Scientist: What is the target, and where on it does the binder sit?

Colleague: It is a protein, or possibly one domain of one, from prophage PssSM-02 of the Pseudomonas aeruginosa group. The site has three parts. One is a helix face with Gln20, Gln21 and Lys24, next to Ala15, Gly16 and Val17. Another is a loop with Leu93, Phe94 and Leu95. The third is a strand region around Pro83 and Tyr85. The structures and the binding verdicts alike are computed from predicted complexes; nothing here is measured.

Scientist: These are the two chains I'm starting from.
Target: MKATDASEFLQSLNAGVFAQQLGKALSDVAAGCVEYGKQGQVTVTFKLKQIAQSHQVNVTHTLDFVEPTKRGKRREDTTLDTPLYVTPDGLQLFLENPTSQLFQKSDTPVLARS
Starting binder, 72 residues: SSVEIDMTRDEAKKFLSRATKNYKELEKEGGNEALKKLRRNYQQVIYQVERVLKENPDDEIVKLTFPLGDDQ

This is the structural model for those sequences.
């Protein structure tokens, strides 16, 4: 199994909204750190669990951050689920049509005649 | 709760294009309740981006609001 493409994986979560939310959280926390001279934190948690004896895992993704403010800190968290397929190419949002896999034996591929 | 993300129109169109492409592939999947929920979420996100782009045709920066959590 190839290593999962982390960039594509992040873009697969919550229709791409998770990646946007993470980017916004990083910017907000970093700005707070600079403005108030205090440490902030952004935490991402991925919990993976097989879906009902399938080749899918449910990825529970949590974004939790601590943003420095003038009075202290602001904390938010969100938790959502995204099902992904476990494939030879890593975690994938959908199964590509594996027509080439049907011809993986490396003999008589139909497209080689055309 | 929800998150607000500011994007250029170009960024929002690229985001919409990627979400729409993935949604079309997800429509081909049968499946369990998790996949059905995922497809509904894609529909909601796509609708939101399309609505904001249509309603704000002169804005170079658009504000997108996405729900967080399991309430839809």
């Amino acid at each position: 199994m190839k290593a999962t493409d982390a960039s594509e994986f992040l873009q697969s979560l919550n229709a791409g909204v998770f990646a946007q939310q993470l980017g916004k959280a990083l910017s907000d926390v970093a700005a707070g750190c600079v403005e108030y001279g205090k440490q902030g934190q952004v935490t991402v948690t991925f919990k993976l669990k097989q879906i009902a004896q399938s080749h899918q895992v449910n990825v529970t993704h949590t974004l939790d951050f601590v943003e420095p403010t003038k009075r202290g800190k602001r904390r938010e968290d969100t938790t959502l689920d995204t099902p992904l397929y476990v494939t030879p190419d890593g975690l994938q949002l959908f199964l590509e049509n594996p027509t080439s896999q049907l011809f993986q034996k490396s003999d008589t591929p139909v497209l080689a005649r055309s | 709760s929800s998150v607000e993300i500011d994007m250029t129109r170009d960024e929002a169109k690229k985001f919409l294009s990627r979400a729409t492409k993935n949604y079309k592939e997800l429509e081909k999947e049968g499946g369990n309740e998790a996949l059905k929920k995922l497809r509904r979420n894609y529909q909601q996100v796509i609708y939101q981006v399309e609505r904001v782009l249509k309603e704000n045709p002169d804005d170079e920066i658009v504000k997108l609001t996405f729900p967080l959590g399991d309430d839809q």
If we introduced V3L and E25K, should we expect the binder to improve?

Colleague: Yes, improvement is expected, and this mutant becomes the current lead. Val3, in the binder's first strand, only grazes the target's Val17 and Lys24. Leu3 lies against the target's Gln20, Gln21 and Lys24, probably because it is larger. Residue 25, in helix 1, stays against the target's Phe94 as lysine. Binder Glu29 loses its hydrogen bond to the target's Tyr85. The two changes come together, so neither gets sole credit.

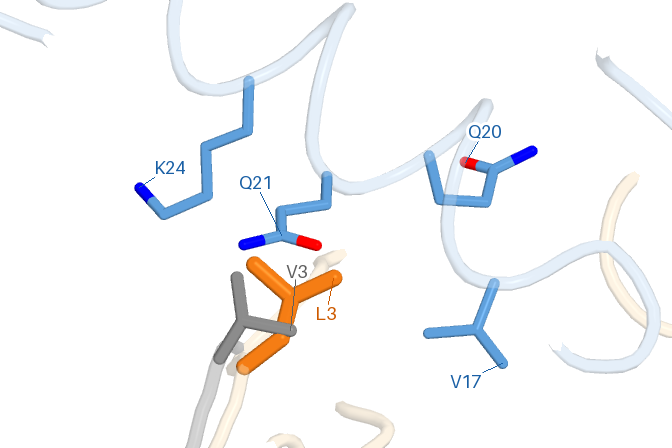
V3L beside the target's Val17, Gln20, Gln21 and Lys24. Throughout, dashed lines are the polar contacts of just the one model drawn; a bond that most other predictions lack is treated as absent in the text.

Scientist: Would F15V plus A34V be a step backward for this binder?

Colleague: Yes, predicted binding worsens by a wide margin, and the current lead stays. Phe15, in helix 1, sits against the target's Gly16, Val17 and Gln20, while Ala34, at the start of helix 2, sits against the target's Pro83. For the mutant, the modelled placement is too uncertain to read contacts from. Valine is smaller than phenylalanine, so lost contact area at 15 is a plausible reason, but the pair isn't separated.

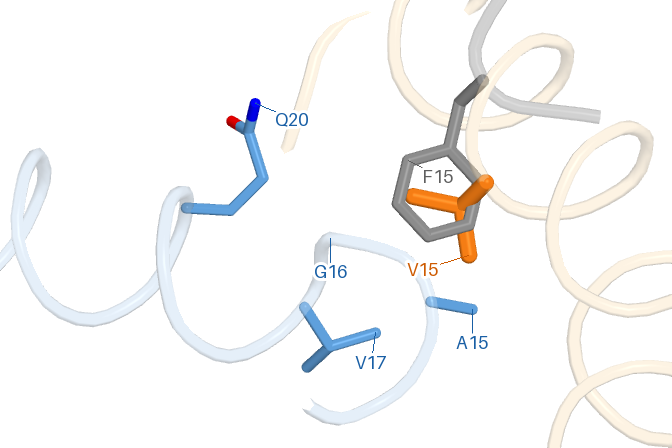
F15V beside the target's Ala15, Gly16, Val17 and Gln20.

Scientist: If it isn't too much trouble, could you let me know whether K25R, E29D and L68R together are likely to hurt the interaction with the target?

Colleague: Yes, they likely hurt it, so the lead is unchanged. That is surprising, because the model shows new salt bridges from Arg25 to the target's Glu96 and from Arg68, in a loop, to the target's Glu76. Leu68 gives up the target's Gln21 but keeps Thr78. In strand 1, Leu3 loses Gln20 and Ile5 loses Lys24. Those losses may outweigh the new charge pairs, though the contacts don't settle it.

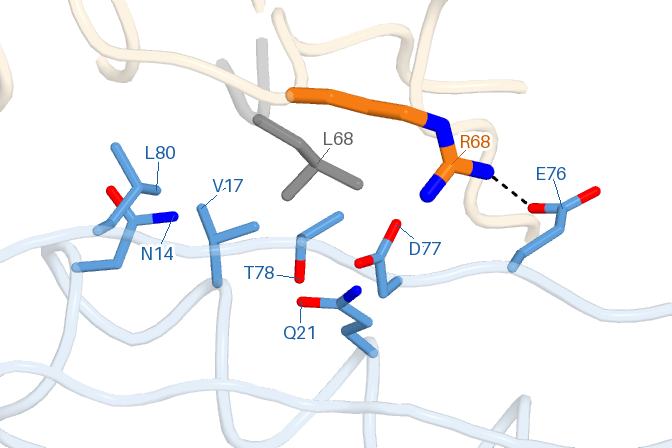
L68R beside the target's Asn14, Val17, Gln21, Glu76, Asp77, Thr78 and Leu80.

Scientist: Say we engineered I5D and R18K into the binder. Gain, loss, or no real change in binding?

Colleague: Loss, by prediction, and neither change is kept. Ile5, in strand 1, lies against the target's Lys24. Asp5 stays there, but no salt bridge appears despite the opposite charges. In helix 1, Arg18 hydrogen-bonds to the target's Gln11, and Lys18 merely brushes it. Lysine keeps the positive charge but not that bond, which may be part of the cost.

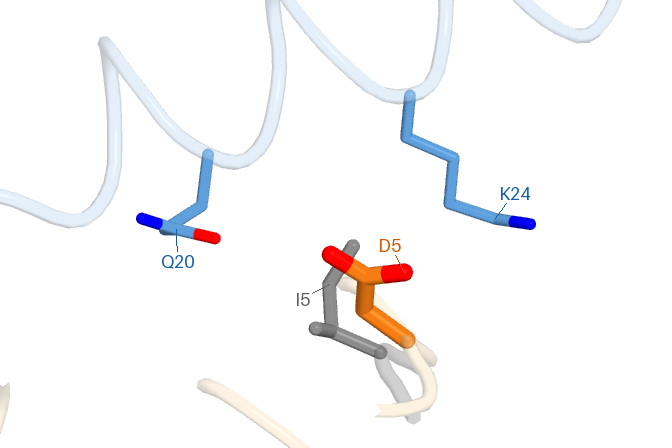
I5D beside the target's Gln20 and Lys24.

Scientist: Thinking about F15D with N32D for the binder. Worth it?

Colleague: Probably not; binding is predicted to fall steeply, and the lead stands. Asp15 hydrogen-bonds to the target's Gln20 but leaves Gly16 and Val17, where Phe15 was resting. Asn32, in the loop between the helices, loses its hydrogen bond to the target's Gln56 when it becomes aspartate. Binder Met7 and Val45 also lose target contacts. A small charged group likely can't replace the broad phenylalanine surface, but the effects of the two changes remain mixed.

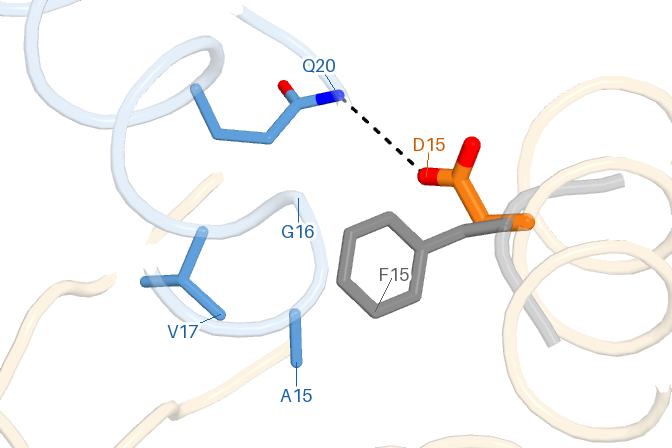
F15D beside the target's Ala15, Gly16, Val17 and Gln20.

Scientist: We would like to know, if possible, whether the K25M, E29Q, G69D variant should be considered a downgrade from the running best.

Colleague: No, an upgrade by prediction, and all three changes go into the current lead. Met25 stays against the target's Phe94, now without a charge. Glu29 only skims the target's Tyr85 and Leu95, whereas Gln29 rests on Phe94 and its side chain hydrogen-bonds to the backbone of Leu95. Residue 69, in a loop, grazes the target's Leu80 either way. The new contacts at 29 are a likely contributor, but the three aren't tested apart.

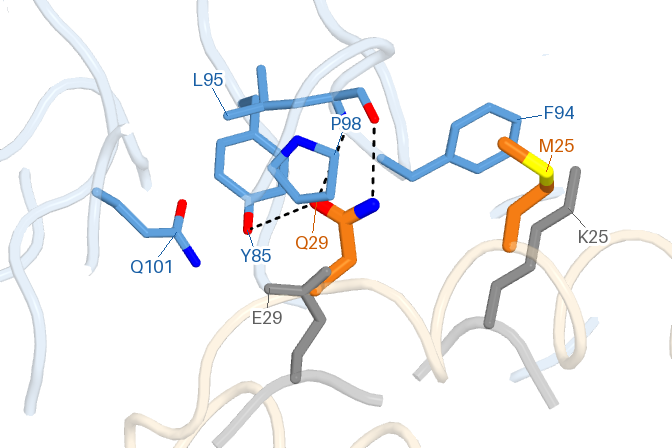
E29Q and K25M beside the target's Tyr85, Phe94, Leu95, Pro98 and Gln101.

Scientist: If we introduced N32T and A34K, should we expect the binder to improve?

Colleague: No, expect a decline; the lead holds. Thr32 makes no steady contact, so the hydrogen bond from Asn32 to the target's Gln56 is gone again. Lys34 moves off the target's Pro83 and onto Ile51. Lysine's charge finds no partner among these contacts, which may explain some of the loss.

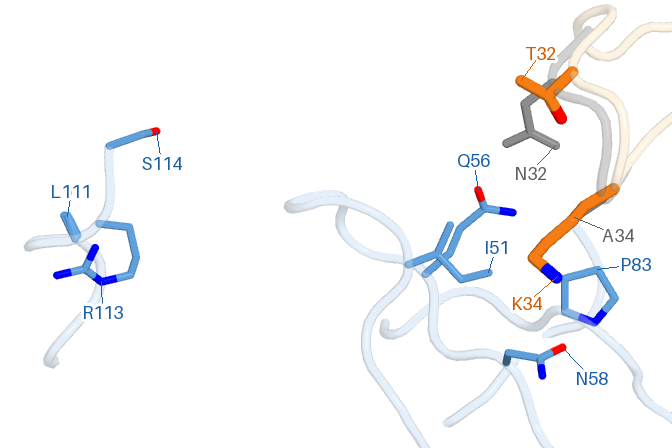
A34K and N32T beside the target's Ile51, Gln56, Asn58, Pro83, Leu111, Arg113 and Ser114.

Scientist: Would I5S, R18I and P67L together be a step backward for this binder?

Colleague: Yes, binding is expected to worsen greatly, and nothing carries over. Ser5 hydrogen-bonds to the target's Gln20 but gives up the contact Ile5 has with Lys24. Ile18 loses the target's Gln11 entirely. Pro67, in the second strand, only brushes the target's Asn14, and Leu67 doesn't reach it. Serine's small side chain probably covers too little, though three changes share the blame.

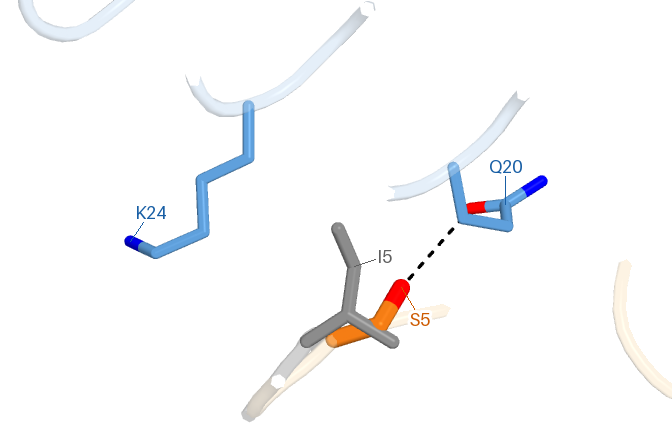
I5S beside the target's Gln20 and Lys24.

Scientist: If it isn't too much trouble, could you let me know whether L3V alone is likely to hurt the interaction with the target?

Colleague: Yes, it likely hurts it, so Leu3 stays. Leu3 touches the target's Gln20, Gln21 and Lys24; Val3 keeps only Gln21. Valine is smaller, which fits the narrower contact. This single change also suggests that leucine matters here in its own right.

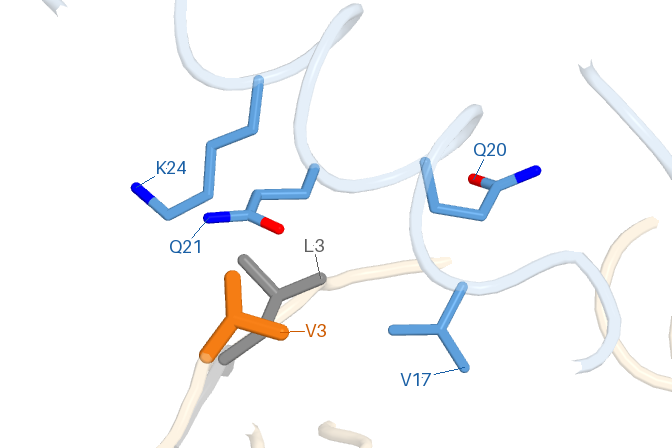
L3V beside the target's Val17, Gln20, Gln21 and Lys24.

Scientist: Say we engineered M7K, N22R and L68I into the binder. Gain, loss, or no real change in binding?

Colleague: Loss is predicted, and the lead is kept, even though the contact list grows. Lys7, in strand 1, swaps Met7's packing against the target's Gln20 for a hydrogen bond to it. Asn22, in helix 1, touches the target's Leu93. Arg22 keeps that, adds a salt bridge to Glu8 and bonds to the backbone of Gln11. Ile68 holds the same neighbours as Leu68, Gln21 and Thr78. The contacts don't explain the decline.

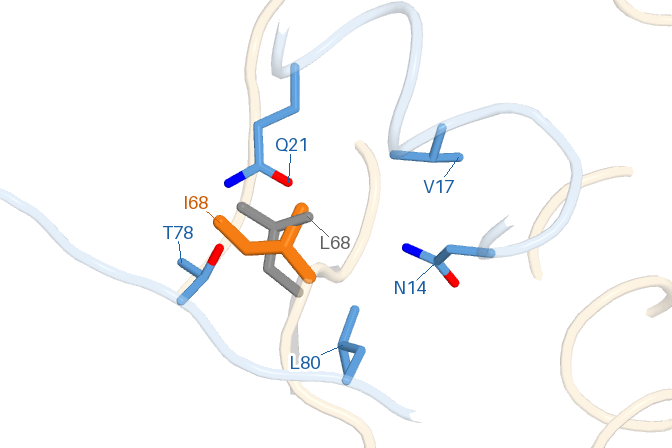
L68I beside the target's Asn14, Val17, Gln21, Thr78 and Leu80.

Scientist: Thinking about E4R and F66N for the binder. Worth it?

Colleague: Probably not; a large fall in binding is predicted, and the lead remains. Phe66, in strand 2, rests on the target's Val17, and Asn66 makes no steady contact. Residue 4, in strand 1, just grazes the target's Lys24 before and after. Leu3 drops the target's Gln20 and picks up Phe65, so the strand's contacts shift too. Replacing an aromatic ring with a small polar group beside a valine is a likely part of the problem, but E4R is not ruled out.

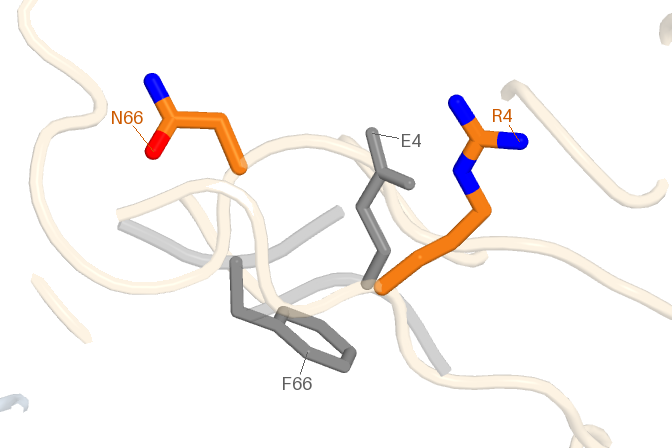
F66N and E4R, with the old binder laid onto the new pose; no target residue is close enough to be drawn.

Scientist: We would like to know, if possible, whether the I5Y variant should be considered a downgrade from the running best.

Colleague: Yes, a marked downgrade by prediction, and Ile5 is retained. Tyr5 still touches the target's Gln20 and Lys24, as Ile5 does. The losses are nearby: Leu3 lets go of those same two residues, and Leu68 leaves Gln21. Phe15 gains Val17, without rescuing the mutant. Tyrosine's bulk may crowd out Leu3.

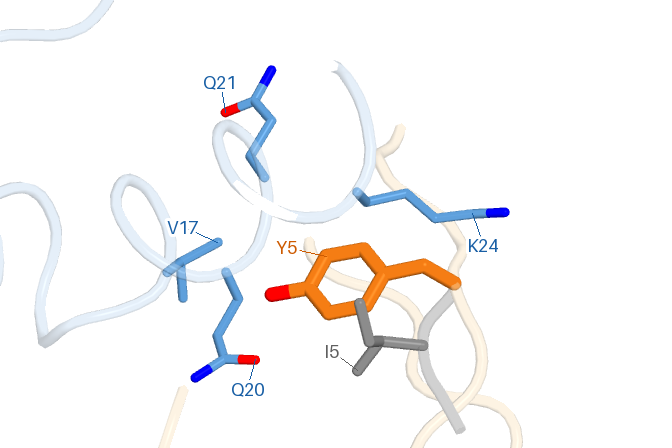
I5Y beside the target's Val17, Gln20, Gln21 and Lys24.

Scientist: If we introduced R18P, should we expect the binder to improve?

Colleague: No, expect a decline, with Arg18 staying in the lead. Arg18 lies against the target's Gln11, and Pro18 has no steady contact. Elsewhere the mutant gains: Phe15 meets the target's Val17, and Tyr42 reaches Leu93 and the backbone of Ser12. Those don't make up for it in the prediction. Proline also fits poorly within a helix, a plausible added cost.

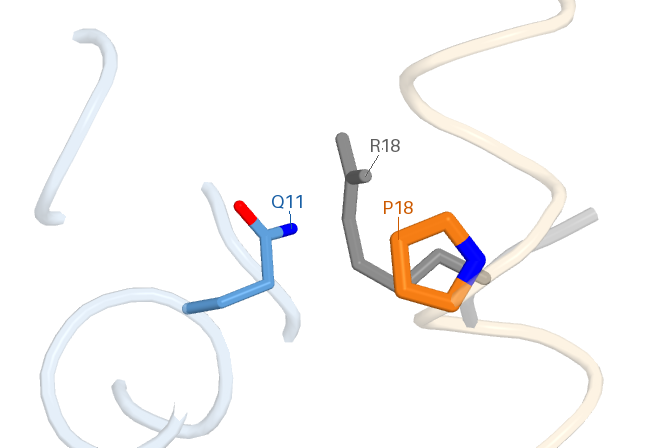
R18P beside the target's Gln11.

Scientist: Would L3P, F15W and Y42H together be a step backward for this binder?

Colleague: Yes, predicted binding worsens sharply, and the lead is untouched. Pro3 keeps the target's Lys24 but loses Gln20 and Gln21. Trp15 actually gains, touching Val17 as well as Gly16 and Gln20, and bonding to the backbone of Ala15. His42, in helix 2, stays against Ala15 as Tyr42 does. Binder Val45 and Leu68 each lose a target contact. The lost reach at position 3 may matter, but the changes can't be separated.

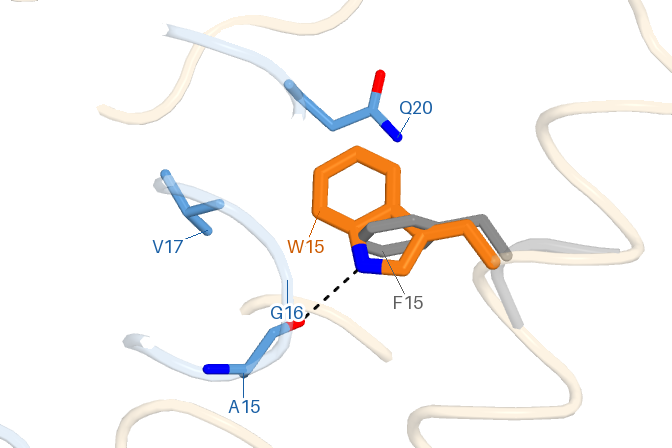
F15W beside the target's Ala15, Gly16, Val17 and Gln20.

Scientist: If it isn't too much trouble, could you let me know whether E4R, L26I and Y42E together are likely to hurt the interaction with the target?

Colleague: Yes, they likely hurt it badly, so none is adopted. Yet the contacts hardly move: Arg4 grazes the target's Lys24, Ile26 in helix 1 rests on Leu93, and Glu42 touches Ala15, all as before. Gln29 even gains Tyr85. The contacts leave this result unexplained.

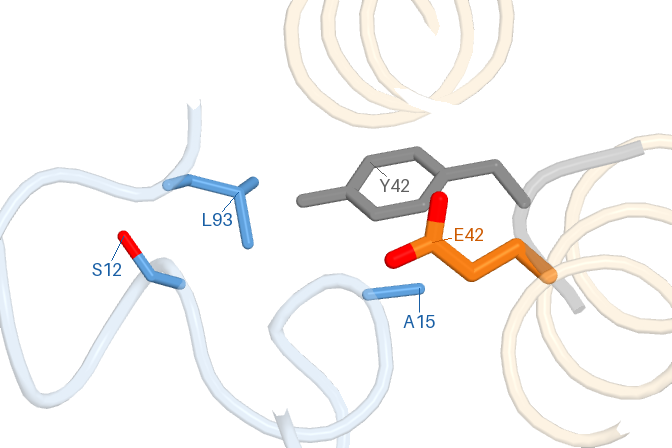
Y42E beside the target's Ser12, Ala15 and Leu93.

Scientist: Say we engineered L3T into the binder. Gain, loss, or no real change in binding?

Colleague: Loss is predicted, and Leu3 stays. Thr3 hydrogen-bonds to the target's Gln21 but no longer touches Gln20 or Lys24. Leu68 also leaves Gln21, while Phe15 gains Val17. Threonine is smaller and more polar than leucine, so one new hydrogen bond probably doesn't repay the lost packing.

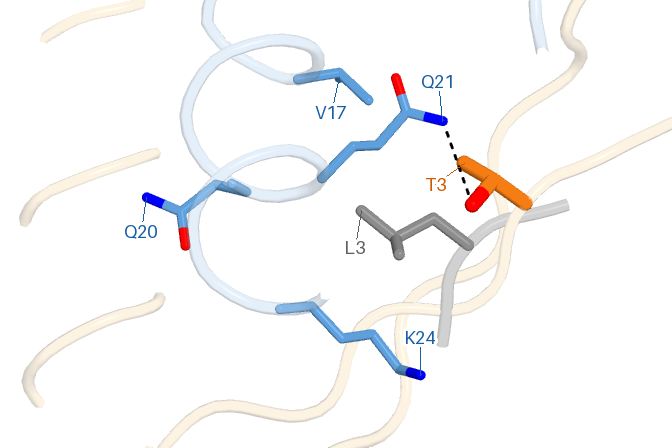
L3T beside the target's Val17, Gln20, Gln21 and Lys24.

Scientist: Thinking about L26F, F66L and D69G for the binder. Worth it?

Colleague: Probably not; binding is predicted to fall a long way, and the lead stands. Again the changed residues keep their neighbours: Phe26 on the target's Leu93, Leu66 on Val17, Gly69 skimming Leu80. The backbone of binder Leu68 even gains a hydrogen bond to the target's Asn14. The contacts give no reason for the drop, and it can't be assigned to one change.

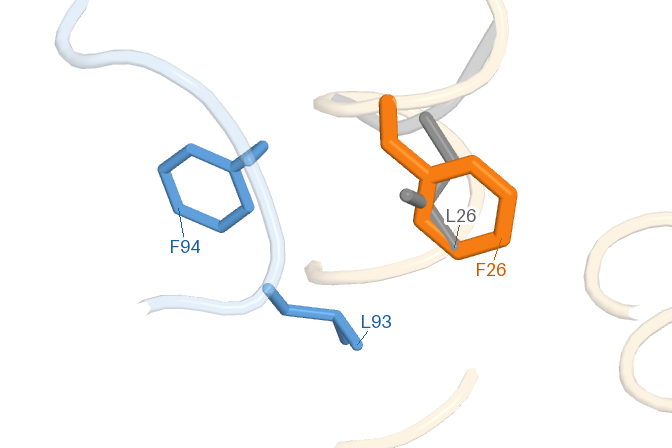
L26F beside the target's Leu93 and Phe94.

Scientist: We would like to know, if possible, whether the A19Q variant should be considered a downgrade from the running best.

Colleague: No, an upgrade by prediction, and Gln19 joins the current lead. Ala19, in helix 1, just touches the target's Ala15. Gln19 lightly touches Ala15 and Gly16. Glutamine is longer, which may help it reach, but so small a difference in contact explains little of the gain.

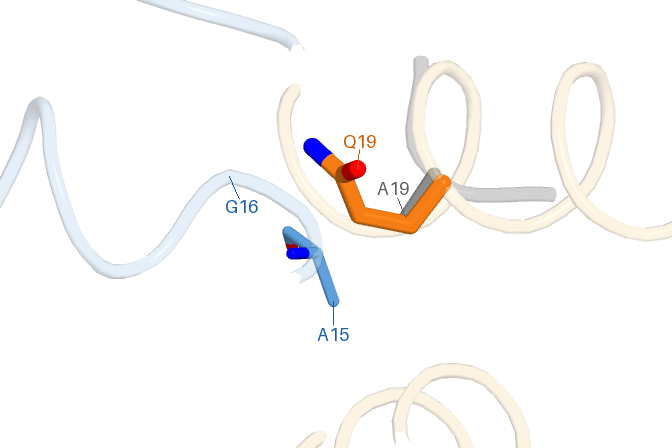
A19Q beside the target's Ala15 and Gly16.

Scientist: If we introduced A34P and N56H, should we expect the binder to improve?

Colleague: No, expect no meaningful change, so the lead stays as it is. Pro34 keeps the target's Pro83 and adds Ile51. Residue 56, in a loop, has no steady target contact as asparagine or histidine. The extra contact at 34 apparently buys nothing measurable in the prediction.

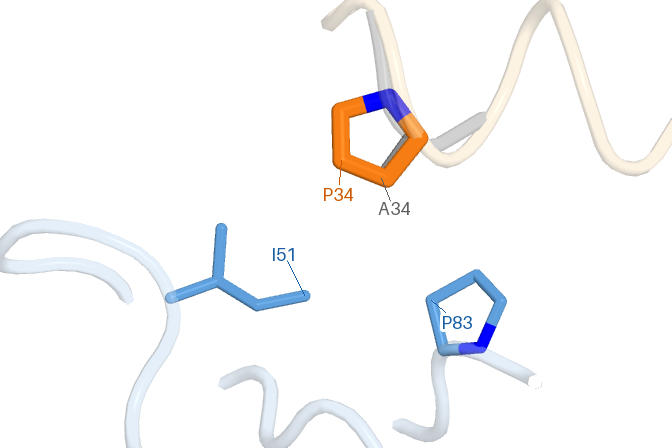
A34P beside the target's Ile51 and Pro83.

Scientist: Which sequence does that leave as the best overall?

Colleague: The lead with V3L, A19Q, E25M, E29Q and G69D relative to the start. It is predicted to bind far better than the starting design.
Final binder: SSLEIDMTRDEAKKFLSRQTKNYKMLEKQGGNEALKKLRRNYQQVIYQVERVLKENPDDEIVKLTFPLDDDQ

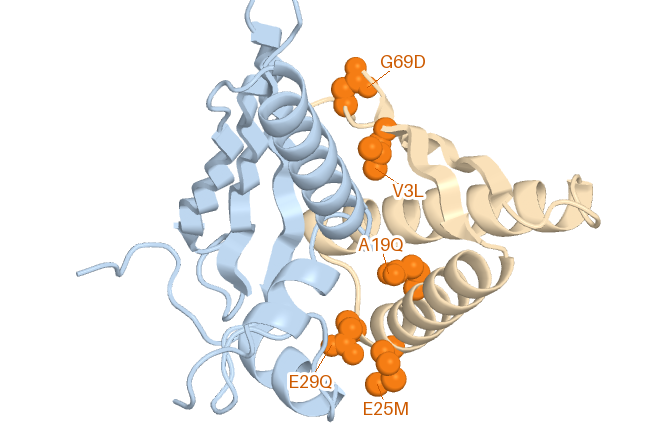
The whole final complex, target pale blue and binder pale orange, with side chains that differ from the start as orange spheres.

Scientist: So what does this target want from a binder?

Colleague: Along the target's Gln20, Gln21 and Lys24, the predictions favor greasy side chains of the right size in strand 1. Leucine at 3 beats valine and threonine, each tested alone. Isoleucine at 5 beats tyrosine alone, and aspartate and serine also fare worse, though in company.

Near Ala15, Gly16 and Val17, they favor keeping Phe15, Tyr42 and Phe66. Every replacement there falls far short, but always alongside other changes. Gln19 is favored on its own evidence.

Polar contacts matter at particular spots. Arg18 suits Gln11: proline alone is worse, and lysine and isoleucine lose ground in mixed mutants. Asn32 suits Gln56, since both replacements lose that bond, again in mixed mutants. By the Phe94 and Leu95 loop, uncharged Met25 and Gln29 look good as a set that includes Asp69. At 34, by Pro83, alanine serves well and proline may be tolerated, while valine and lysine appear in weaker mutants.

What to avoid is trading packing in strand 1 for a lone hydrogen bond, or counting contacts as proof. Several mutants gain salt bridges or keep every neighbour and are still predicted to bind worse.